# Mutating a nanobody against a BlaI/MecI/CopY family transcriptional regulator

Target sequence: MNHSIKRLPDGEFAILKIIWHLPNPTTSAQIMEKLGEDNHWKPQTLLTVLARLTEKGFLESVRKGRERQYTALISEEEYLEVETSDFLKRYSGHSMGGFVKTLFSSNSFSENELDELRNLLNQKE

Starting nanobody, numbered sequentially along the chain: QLQLVESGGGLVQAGGSMRLSCAASRNFPPNYAGWHRQAPGKQRELVARILGDIIIYADSVKGRFTISRDNTKNTVYLQMNSLKVEDTAVYYCAAWPYEEGVYYWGQGTQVTVSS

Predicted complex (target, then binder):
Amino acid sequence: MNHSIKRLPDGEFAILKIIWHLPNPTTSAQIMEKLGEDNHWKPQTLLTVLARLTEKGFLESVRKGRERQYTALISEEEYLEVETSDFLKRYSGHSMGGFVKTLFSSNSFSENELDELRNLLNQKE
Amino acid sequence: QLQLVESGGGLVQAGGSMRLSCAASRNFPPNYAGWHRQAPGKQRELVARILGDIIIYADSVKGRFTISRDNTKNTVYLQMNSLKVEDTAVYYCAAWPYEEGVYYWGQGTQVTVSS
Repeated sequence: MNHSIKRLPDGEFAILKIIWHLPNPTTSAQIMEKLGEDNHWKPQTLLTVLARLTEKGFLESVRKGRERQYTALISEEEYLEVETSDFLKRYSGHSMGGFVKTLFSSNSFSENELDELRNLLNQKE
Repeated sequence: QLQLVESGGGLVQAGGSMRLSCAASRNFPPNYAGWHRQAPGKQRELVARILGDIIIYADSVKGRFTISRDNTKNTVYLQMNSLKVEDTAVYYCAAWPYEEGVYYWGQGTQVTVSS
């Protein structure tokens, strides 16, 4: 069902991911620094994205002197829990074992992540 | 636009109980509803949420708080029992209809727990 999918645009999500890994609060200058030169972000485009994330309820924005400070109102953990739950509902009717095998086949996990998964599975048992 | 209005906050003694309500201006999204709180000088934190059929509580409130939803009234509730001074905060209702890409917040209701 495609009506359950209205993701943040890729650019907005990319910026939110950066904010989650910066100290709270953060500024547009700090975000630009984290983005690096090869992303080709213009400062005005970043400010537009930050305003949209604020309007959408993901950020709080406060003016301190000449600069604006941003704080994420939703943690990365909370965001990912919601997206994961929505994905799994759409995956309903498919083998969960097959899904997990696909993730392992994609080589998506680091050695540390594989160890964490092993530990979690052993605890379940 | 979805509007969320909290009610039920106020002053209560430690050990007491209080029930918060959050009324939505239209059908409350079935996929997400929750309560957050913000104490003075602290960041907003999750208290409880309903995510489809799954209910999640912050560790600090587990066993004391209960979230529930009445979809016929477009209302979400937070029952708070065995209240502690540390529960003092502004409590915000939140909804995230994922298909809209917007996280809606209420204006908040103050809960003050006195010793």

All structures and binding outcomes here are computed predictions, and none has been measured.

## Step 1: glycine 52 to aspartate, isoleucine 56 to arginine

In the binder's CDR2 loop, Gly52 grazes target Lys89 and Ile56 grazes target Glu81. Are these mutations worth making?

Prediction: Probably, yes. A gain in binding is expected, and the pair enters the running best.

Asp52 forms a salt bridge with Lys89, and Arg56 with target Glu77 and Glu81. Complementary charges likely help, though neither mutation is tested alone here.

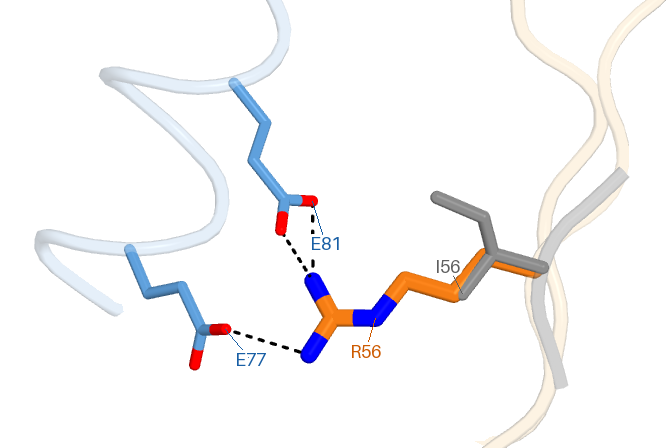
Isoleucine 56 to arginine, with the old side chain gray, the new one orange, and target Glu77 and Glu81 blue. Here and below, any dashes link polar atoms that lie close in one sampled model; the discussion ignores those that don't recur across predictions.

## Step 2: leucine 51 to aspartate, tyrosine 98 to isoleucine

Leu51 in CDR2 rests on target Val82 and Ser85. Tyr98 in CDR3 contacts the target's His3 to Lys6 loop and Asp86. Is this pair likely to strengthen binding?

Prediction: No, it probably weakens it.

Asp51 bonds to target Ser85 and Lys89 but leaves Val82, while Ile98 keeps only a backbone hydrogen bond to Lys6. The lost packing seems to outweigh the polar gains.

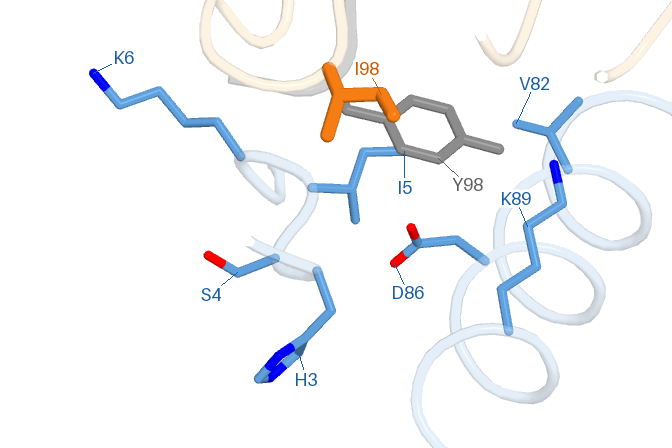
Tyrosine 98 to isoleucine, with target His3 to Lys6 and Asp86.

## Step 3: asparagine 31 to leucine, alanine 33 to methionine

Neither CDR1 residue has a lasting contact with the target. How do these mutations affect the bound state?

Prediction: It is stabilised in the model, and both join the running best.

Leu31 settles against target Ile5 and Val82, plausibly covering a hydrophobic patch. Met33 finds no partner, so any contribution from it may be indirect.

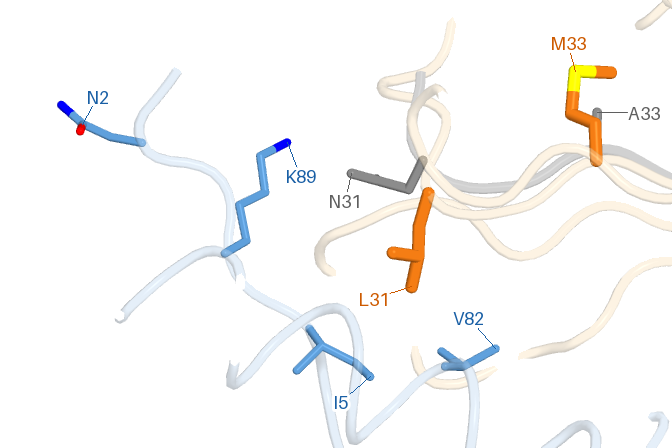
Asparagine 31 to leucine and alanine 33 to methionine, with target Ile5 and Val82.

## Step 4: arginine 49 to aspartate, tryptophan 96 to phenylalanine

Arg49 in CDR2 pairs with target Glu81. Trp96 in CDR3 lies against target Ile5, Phe58, Tyr79 and Val82. Is binding diminished in this variant?

Prediction: Yes, computed binding is greatly diminished.

The binder cannot be placed reliably, so its contacts are unknown. Repulsion between Asp49 and Glu81 is one plausible cause.

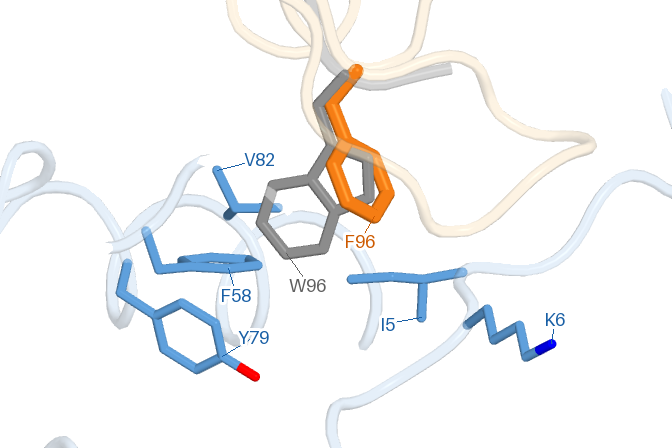
Tryptophan 96 to phenylalanine, overlaid on the earlier design's pose, with target Phe58, Tyr79 and Val82.

## Step 5: tyrosine 98 to threonine, glutamate 100 to glutamine

Tyr98 now touches target His3 and Ser4 and hydrogen-bonds to Lys89, while Glu100 skims target Lys6. Which word describes the consequence for binding?

Prediction: Decline.

Thr98 retains only His3, and Gln100 remains peripheral. Threonine is probably too short to span tyrosine's partners.

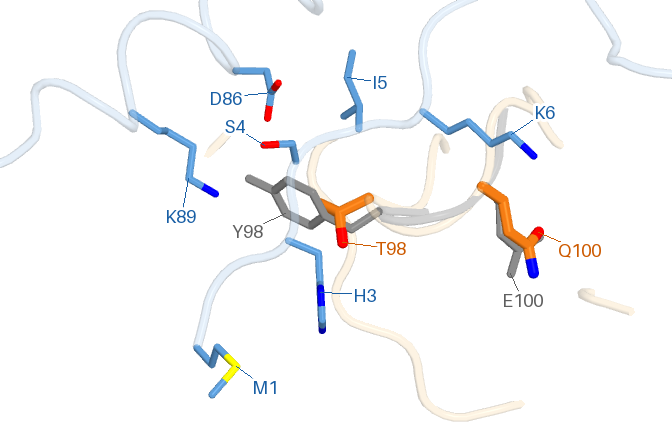
Tyrosine 98 to threonine and glutamate 100 to glutamine, with target His3, Ser4, Lys6 and Lys89.

## Step 6: leucine 51 to tyrosine

Leu51 sits on a target helix, against Glu81, Val82 and Ser85. Can the tyrosine variant out-bind the running best?

Prediction: No, it is expected to fall short.

Tyr51 keeps Ser85 and hydrogen-bonds to target Asp86, but both it and binder Leu31 lose Val82. The ring may be too bulky here.

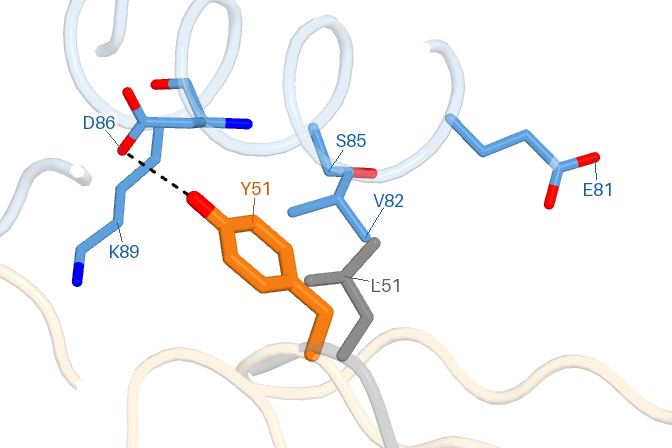
Leucine 51 to tyrosine, with target Val82, Ser85 and Asp86.

## Step 7: valine 102 to isoleucine, tyrosine 103 to serine

In CDR3, Val102 leans on target Lys56. Tyr103 bonds to that lysine's backbone and covers target Gly57, Phe58 and Ile74. Is this change worthwhile?

Prediction: Probably not; binding is predicted to fall sharply.

No dependable bound structure emerges. Serine likely leaves the hydrophobic patch uncovered, though Ile102 could contribute.

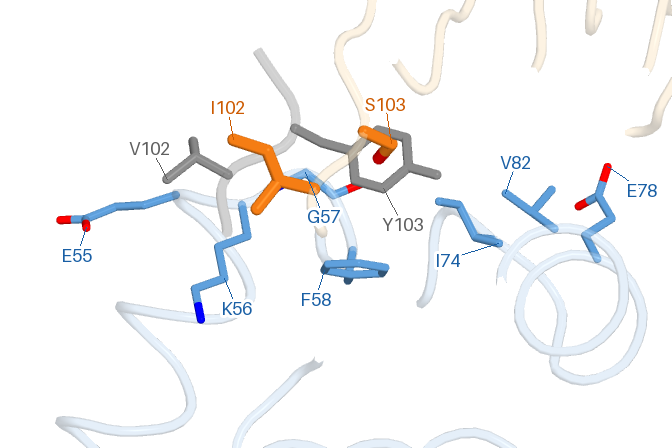
Valine 102 to isoleucine and tyrosine 103 to serine, with target Lys56, Phe58 and Ile74.

## Step 8: leucine 31 to aspartate

Leu31 touches target Ile5 and Val82. Is aspartate likely to strengthen binding?

Prediction: No, weaker binding is expected.

Asp31 holds neither contact, suggesting that this greasy patch suits a hydrophobic side chain better than a charge.

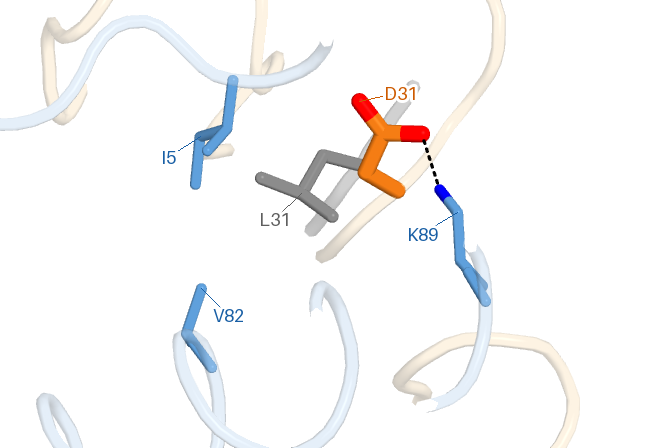
Leucine 31 to aspartate, with target Ile5 and Val82.

## Step 9: tyrosine 98 to threonine, glutamate 99 to aspartate

Tyr98 reaches target His3, Ser4 and Lys89, and its neighbour Glu99 hydrogen-bonds to Ser4. What happens to the bound state?

Prediction: The modelled complex is destabilised.

Thr98 makes only a backbone bond to target Lys6, and Asp99 merely brushes Ser4 and Lys6. Shortening both probably loosens the hold on this loop.

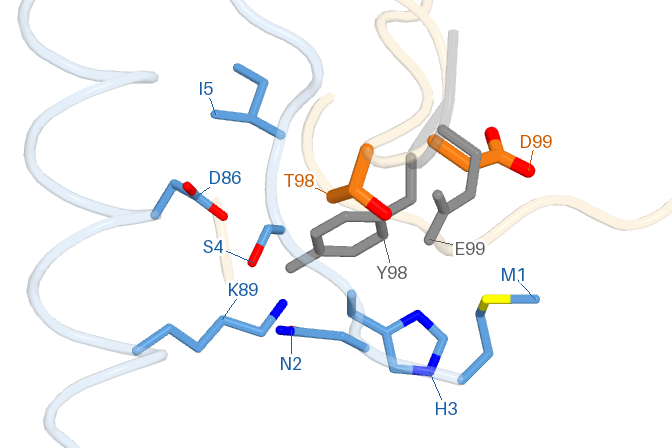
Tyrosine 98 to threonine and glutamate 99 to aspartate, with target His3, Ser4 and Lys89.

## Step 10: leucine 31 to phenylalanine, aspartate 52 to glycine

Leu31 covers target Ile5 and Val82, while Asp52 pairs with target Lys89. Do these mutations diminish binding?

Prediction: Yes, modelled binding is diminished.

Phe31 keeps leucine's partners and adds target Asp86, but Gly52 loses the salt bridge, which seems the likelier cause.

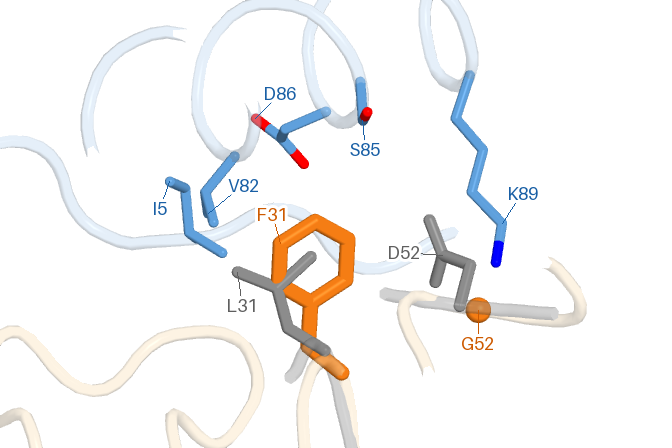
Leucine 31 to phenylalanine and aspartate 52 to glycine, with target Ile5, Val82 and Lys89.

## Step 11: arginine 56 to leucine, glutamate 100 to leucine

Arg56 forms a salt bridge with target Glu81, and Glu100 hardly reaches target Lys6. What verdict sums up the effect on binding?

Prediction: Decline. The computed drop is large.

Both leucines make only glancing contact. The salt bridge disappears, as do binder Glu99's hydrogen bonds to target Ser4, and these losses may compound.

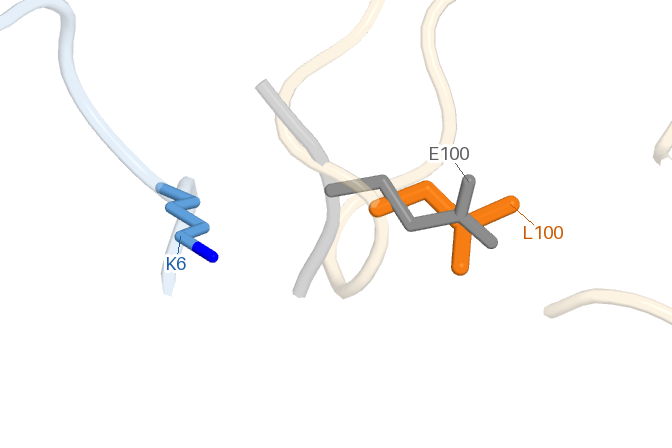
Glutamate 100 to leucine, with target Lys6.

## Step 12: arginine 49 to lysine, tryptophan 96 to isoleucine

Arg49 pairs with target Glu81, and Trp96 spans target Ile5, Phe58, Tyr79 and Val82. Can this variant out-bind the running best?

Prediction: No, a near tie is expected, and the running best stays.

Ile96 keeps only Val82, while Lys49 bridges target Glu78 and Glu81. The added pairing may compensate, or the large ring may be dispensable.

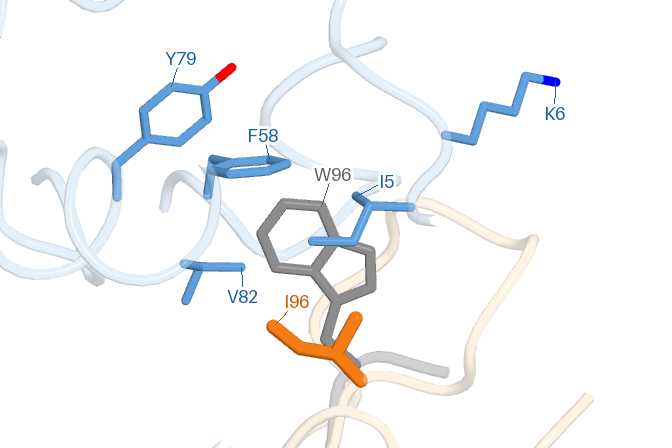
Tryptophan 96 to isoleucine, with target Phe58, Tyr79 and Val82.

## Step 13: tyrosine 103 to leucine

Tyr103 lies over target Gly57, Phe58 and Ile74, with a backbone bond to Lys56. Is leucine worth a try?

Prediction: Probably, yes. A gain in binding is predicted, and Leu103 joins the running best.

Leucine preserves all those contacts, and binder Trp96 now reaches Ile74 in place of Trp105. The fit may be snugger, but the contacts do not clearly explain the gain.

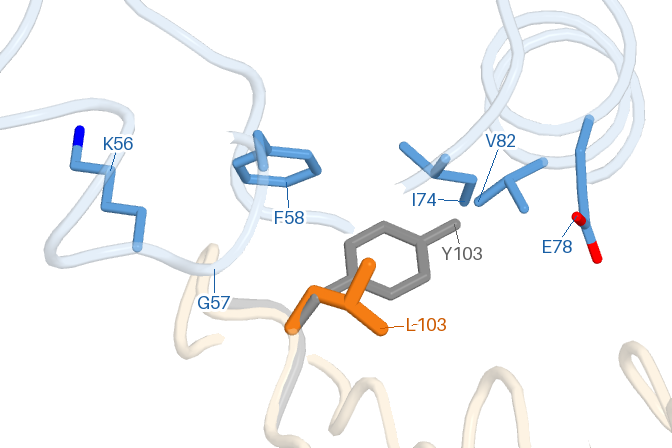
Tyrosine 103 to leucine, with target Lys56, Gly57, Phe58 and Ile74.

## Step 14: tyrosine 32 to asparagine

Tyr32 in CDR1 hydrogen-bonds to target Glu78 and presses against it and Val82. Is asparagine likely to strengthen binding?

Prediction: No, it is predicted to weaken it.

Asn32 loses these contacts, probably because it is too short to reach the helix.

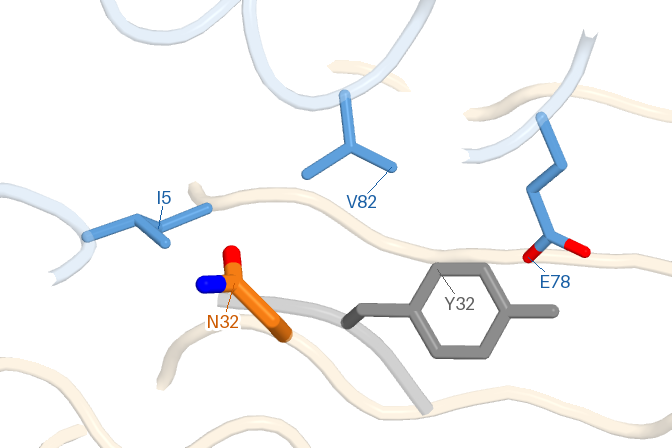
Tyrosine 32 to asparagine, with target Glu78 and Val82.

## Step 15: tyrosine 32 to valine, tryptophan 96 to tyrosine

Tyr32 engages target Glu78 and Val82, while Trp96 touches target Ile5, Phe58, Ile74, Tyr79 and Val82. How does the bound state respond?

Prediction: It is computed to be less stable.

Val32 keeps only Val82, and Tyr96 gives up Ile74 and Tyr79. Since position 96 can tolerate isoleucine, the missing Glu78 bond is the stronger suspect.

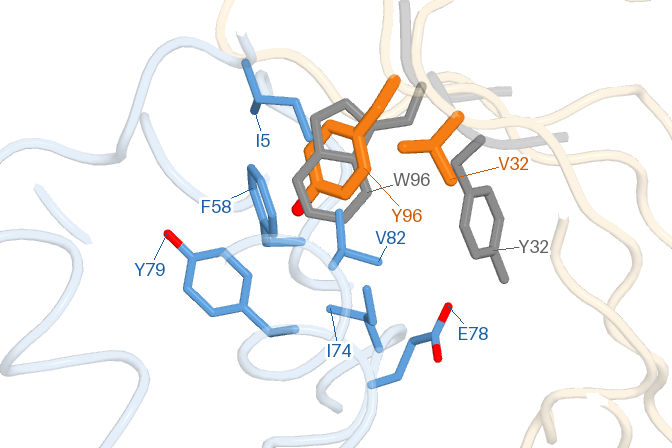
Tyrosine 32 to valine and tryptophan 96 to tyrosine, with target Phe58, Glu78 and Val82.

## Step 16: arginine 56 to tyrosine, glutamate 99 to aspartate

Arg56 pairs with target Glu77 and Glu81, and Glu99 bonds to the backbone of target Ser4. Is binding diminished?

Prediction: No, it is expected to stay about level. Neither mutation is kept.

Tyr56 loses the salt bridges, while Asp99 holds Ser4 and adds a hydrogen bond to target His3, possibly offsetting the loss.

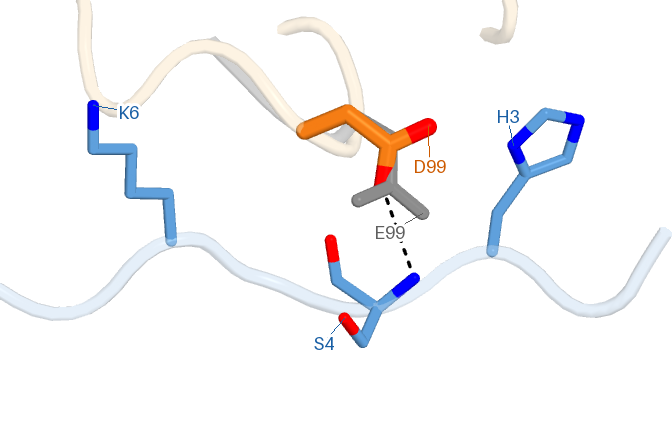
Glutamate 99 to aspartate, with target His3, Ser4 and Lys6.

## Step 17: tryptophan 96 to isoleucine, glutamate 99 to aspartate

Trp96 covers the hydrophobic patch around target Phe58 and Val82, and Glu99 holds target Ser4. What is the effect on binding?

Prediction: None. Computed binding is about the same, and the running best stands.

Ile96 touches only Val82, while Asp99 again gains target His3. The effects may cancel, or both may be small.

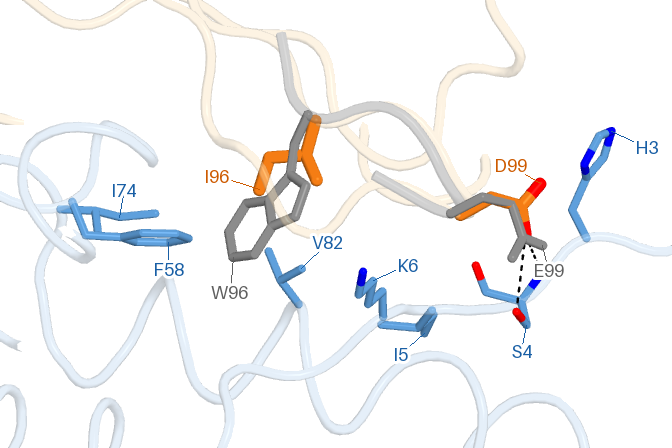
Tryptophan 96 to isoleucine and glutamate 99 to aspartate, with target His3, Ser4, Phe58 and Val82.

## Step 18: tryptophan 96 to isoleucine, tyrosine 98 to threonine

Trp96 occupies that same patch, and Tyr98 contacts target His3, Ser4 and Lys89. Can this pair beat the running best?

Prediction: No, its modelled binding falls short.

Ile96 retains target Ile5 and Val82, but Thr98 only skims His3 and Ser4. Threonine is the likelier cause, given its earlier showings.

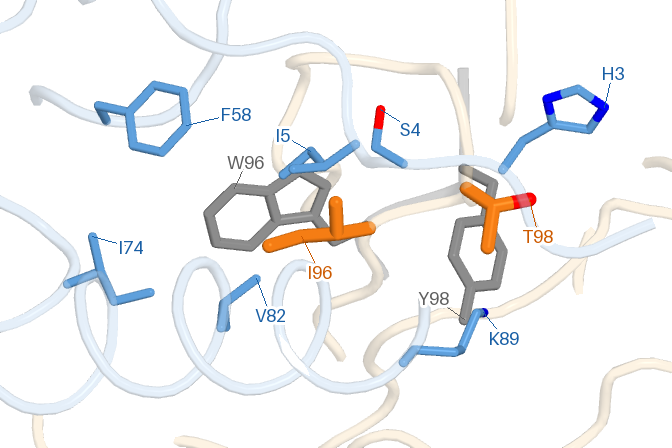
Tryptophan 96 to isoleucine and tyrosine 98 to threonine, with target His3, Ser4, Ile5 and Val82.

## Step 19: tyrosine 98 to tryptophan, leucine 103 to proline

Tyr98 meets target His3, Ser4 and Lys89. Leu103 covers target Gly57, Phe58 and Ile74 and bonds to the Lys56 backbone. Are these mutations worth it?

Prediction: Probably not; a steep fall in binding is predicted.

Trp98 leaves the loop and lies against target Asp86 and Lys89. Pro103 keeps the packing but loses the backbone bond, likely because proline has no amide hydrogen. Either change could contribute.

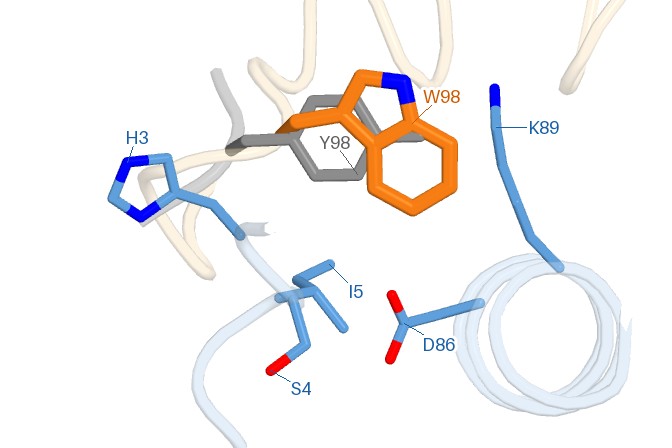
Tyrosine 98 to tryptophan, with target His3, Ser4, Asp86 and Lys89.

## The overall best design

The best design carries Leu31, Met33, Asp52, Arg56 and Leu103, and is predicted to bind far better than the start.

Its sequence: QLQLVESGGGLVQAGGSMRLSCAASRNFPPLYMGWHRQAPGKQRELVARILDDIIRYADSVKGRFTISRDNTKNTVYLQMNSLKVEDTAVYYCAAWPYEEGVLYWGQGTQVTVSS

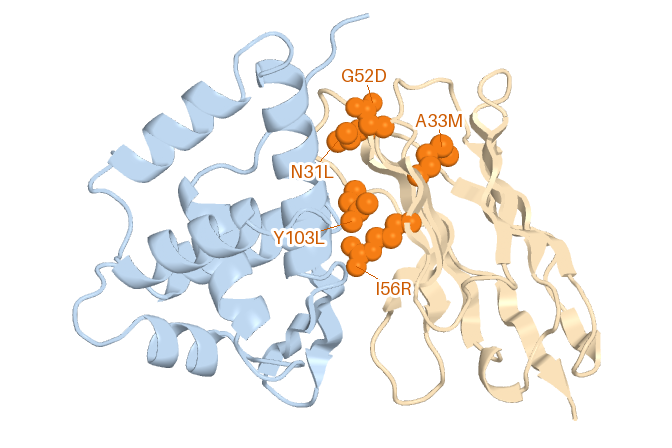
The whole final complex, with the target pale blue, the binder pale orange and side chains that differ from the start as orange spheres.

## What this target wants from a binder

The predictions favor leucine at binder positions 31 and 51, around target Val82, and at 103, over target Phe58 and Ile74. They also favor Tyr32, which reaches target Glu78. Single mutations support each of these choices.

Evidence from paired mutations is less direct. It favors Tyr98 and an acidic residue at 99 along the target's N-terminal loop, and a hydrophobic residue at 96, where isoleucine can replace tryptophan in some combinations. Positive charges at 49 and 56 suit the target's helical glutamates, though Arg56 is not always needed. Asp52 appears useful near target Lys89, although that salt bridge is not a steady feature of the final model.

The predictions argue against aspartate at 31, 49 or 51, tyrosine at 51, shorter side chains at 32 or 98, and serine or proline at 103, where both packing and the backbone hydrogen bond seem to matter.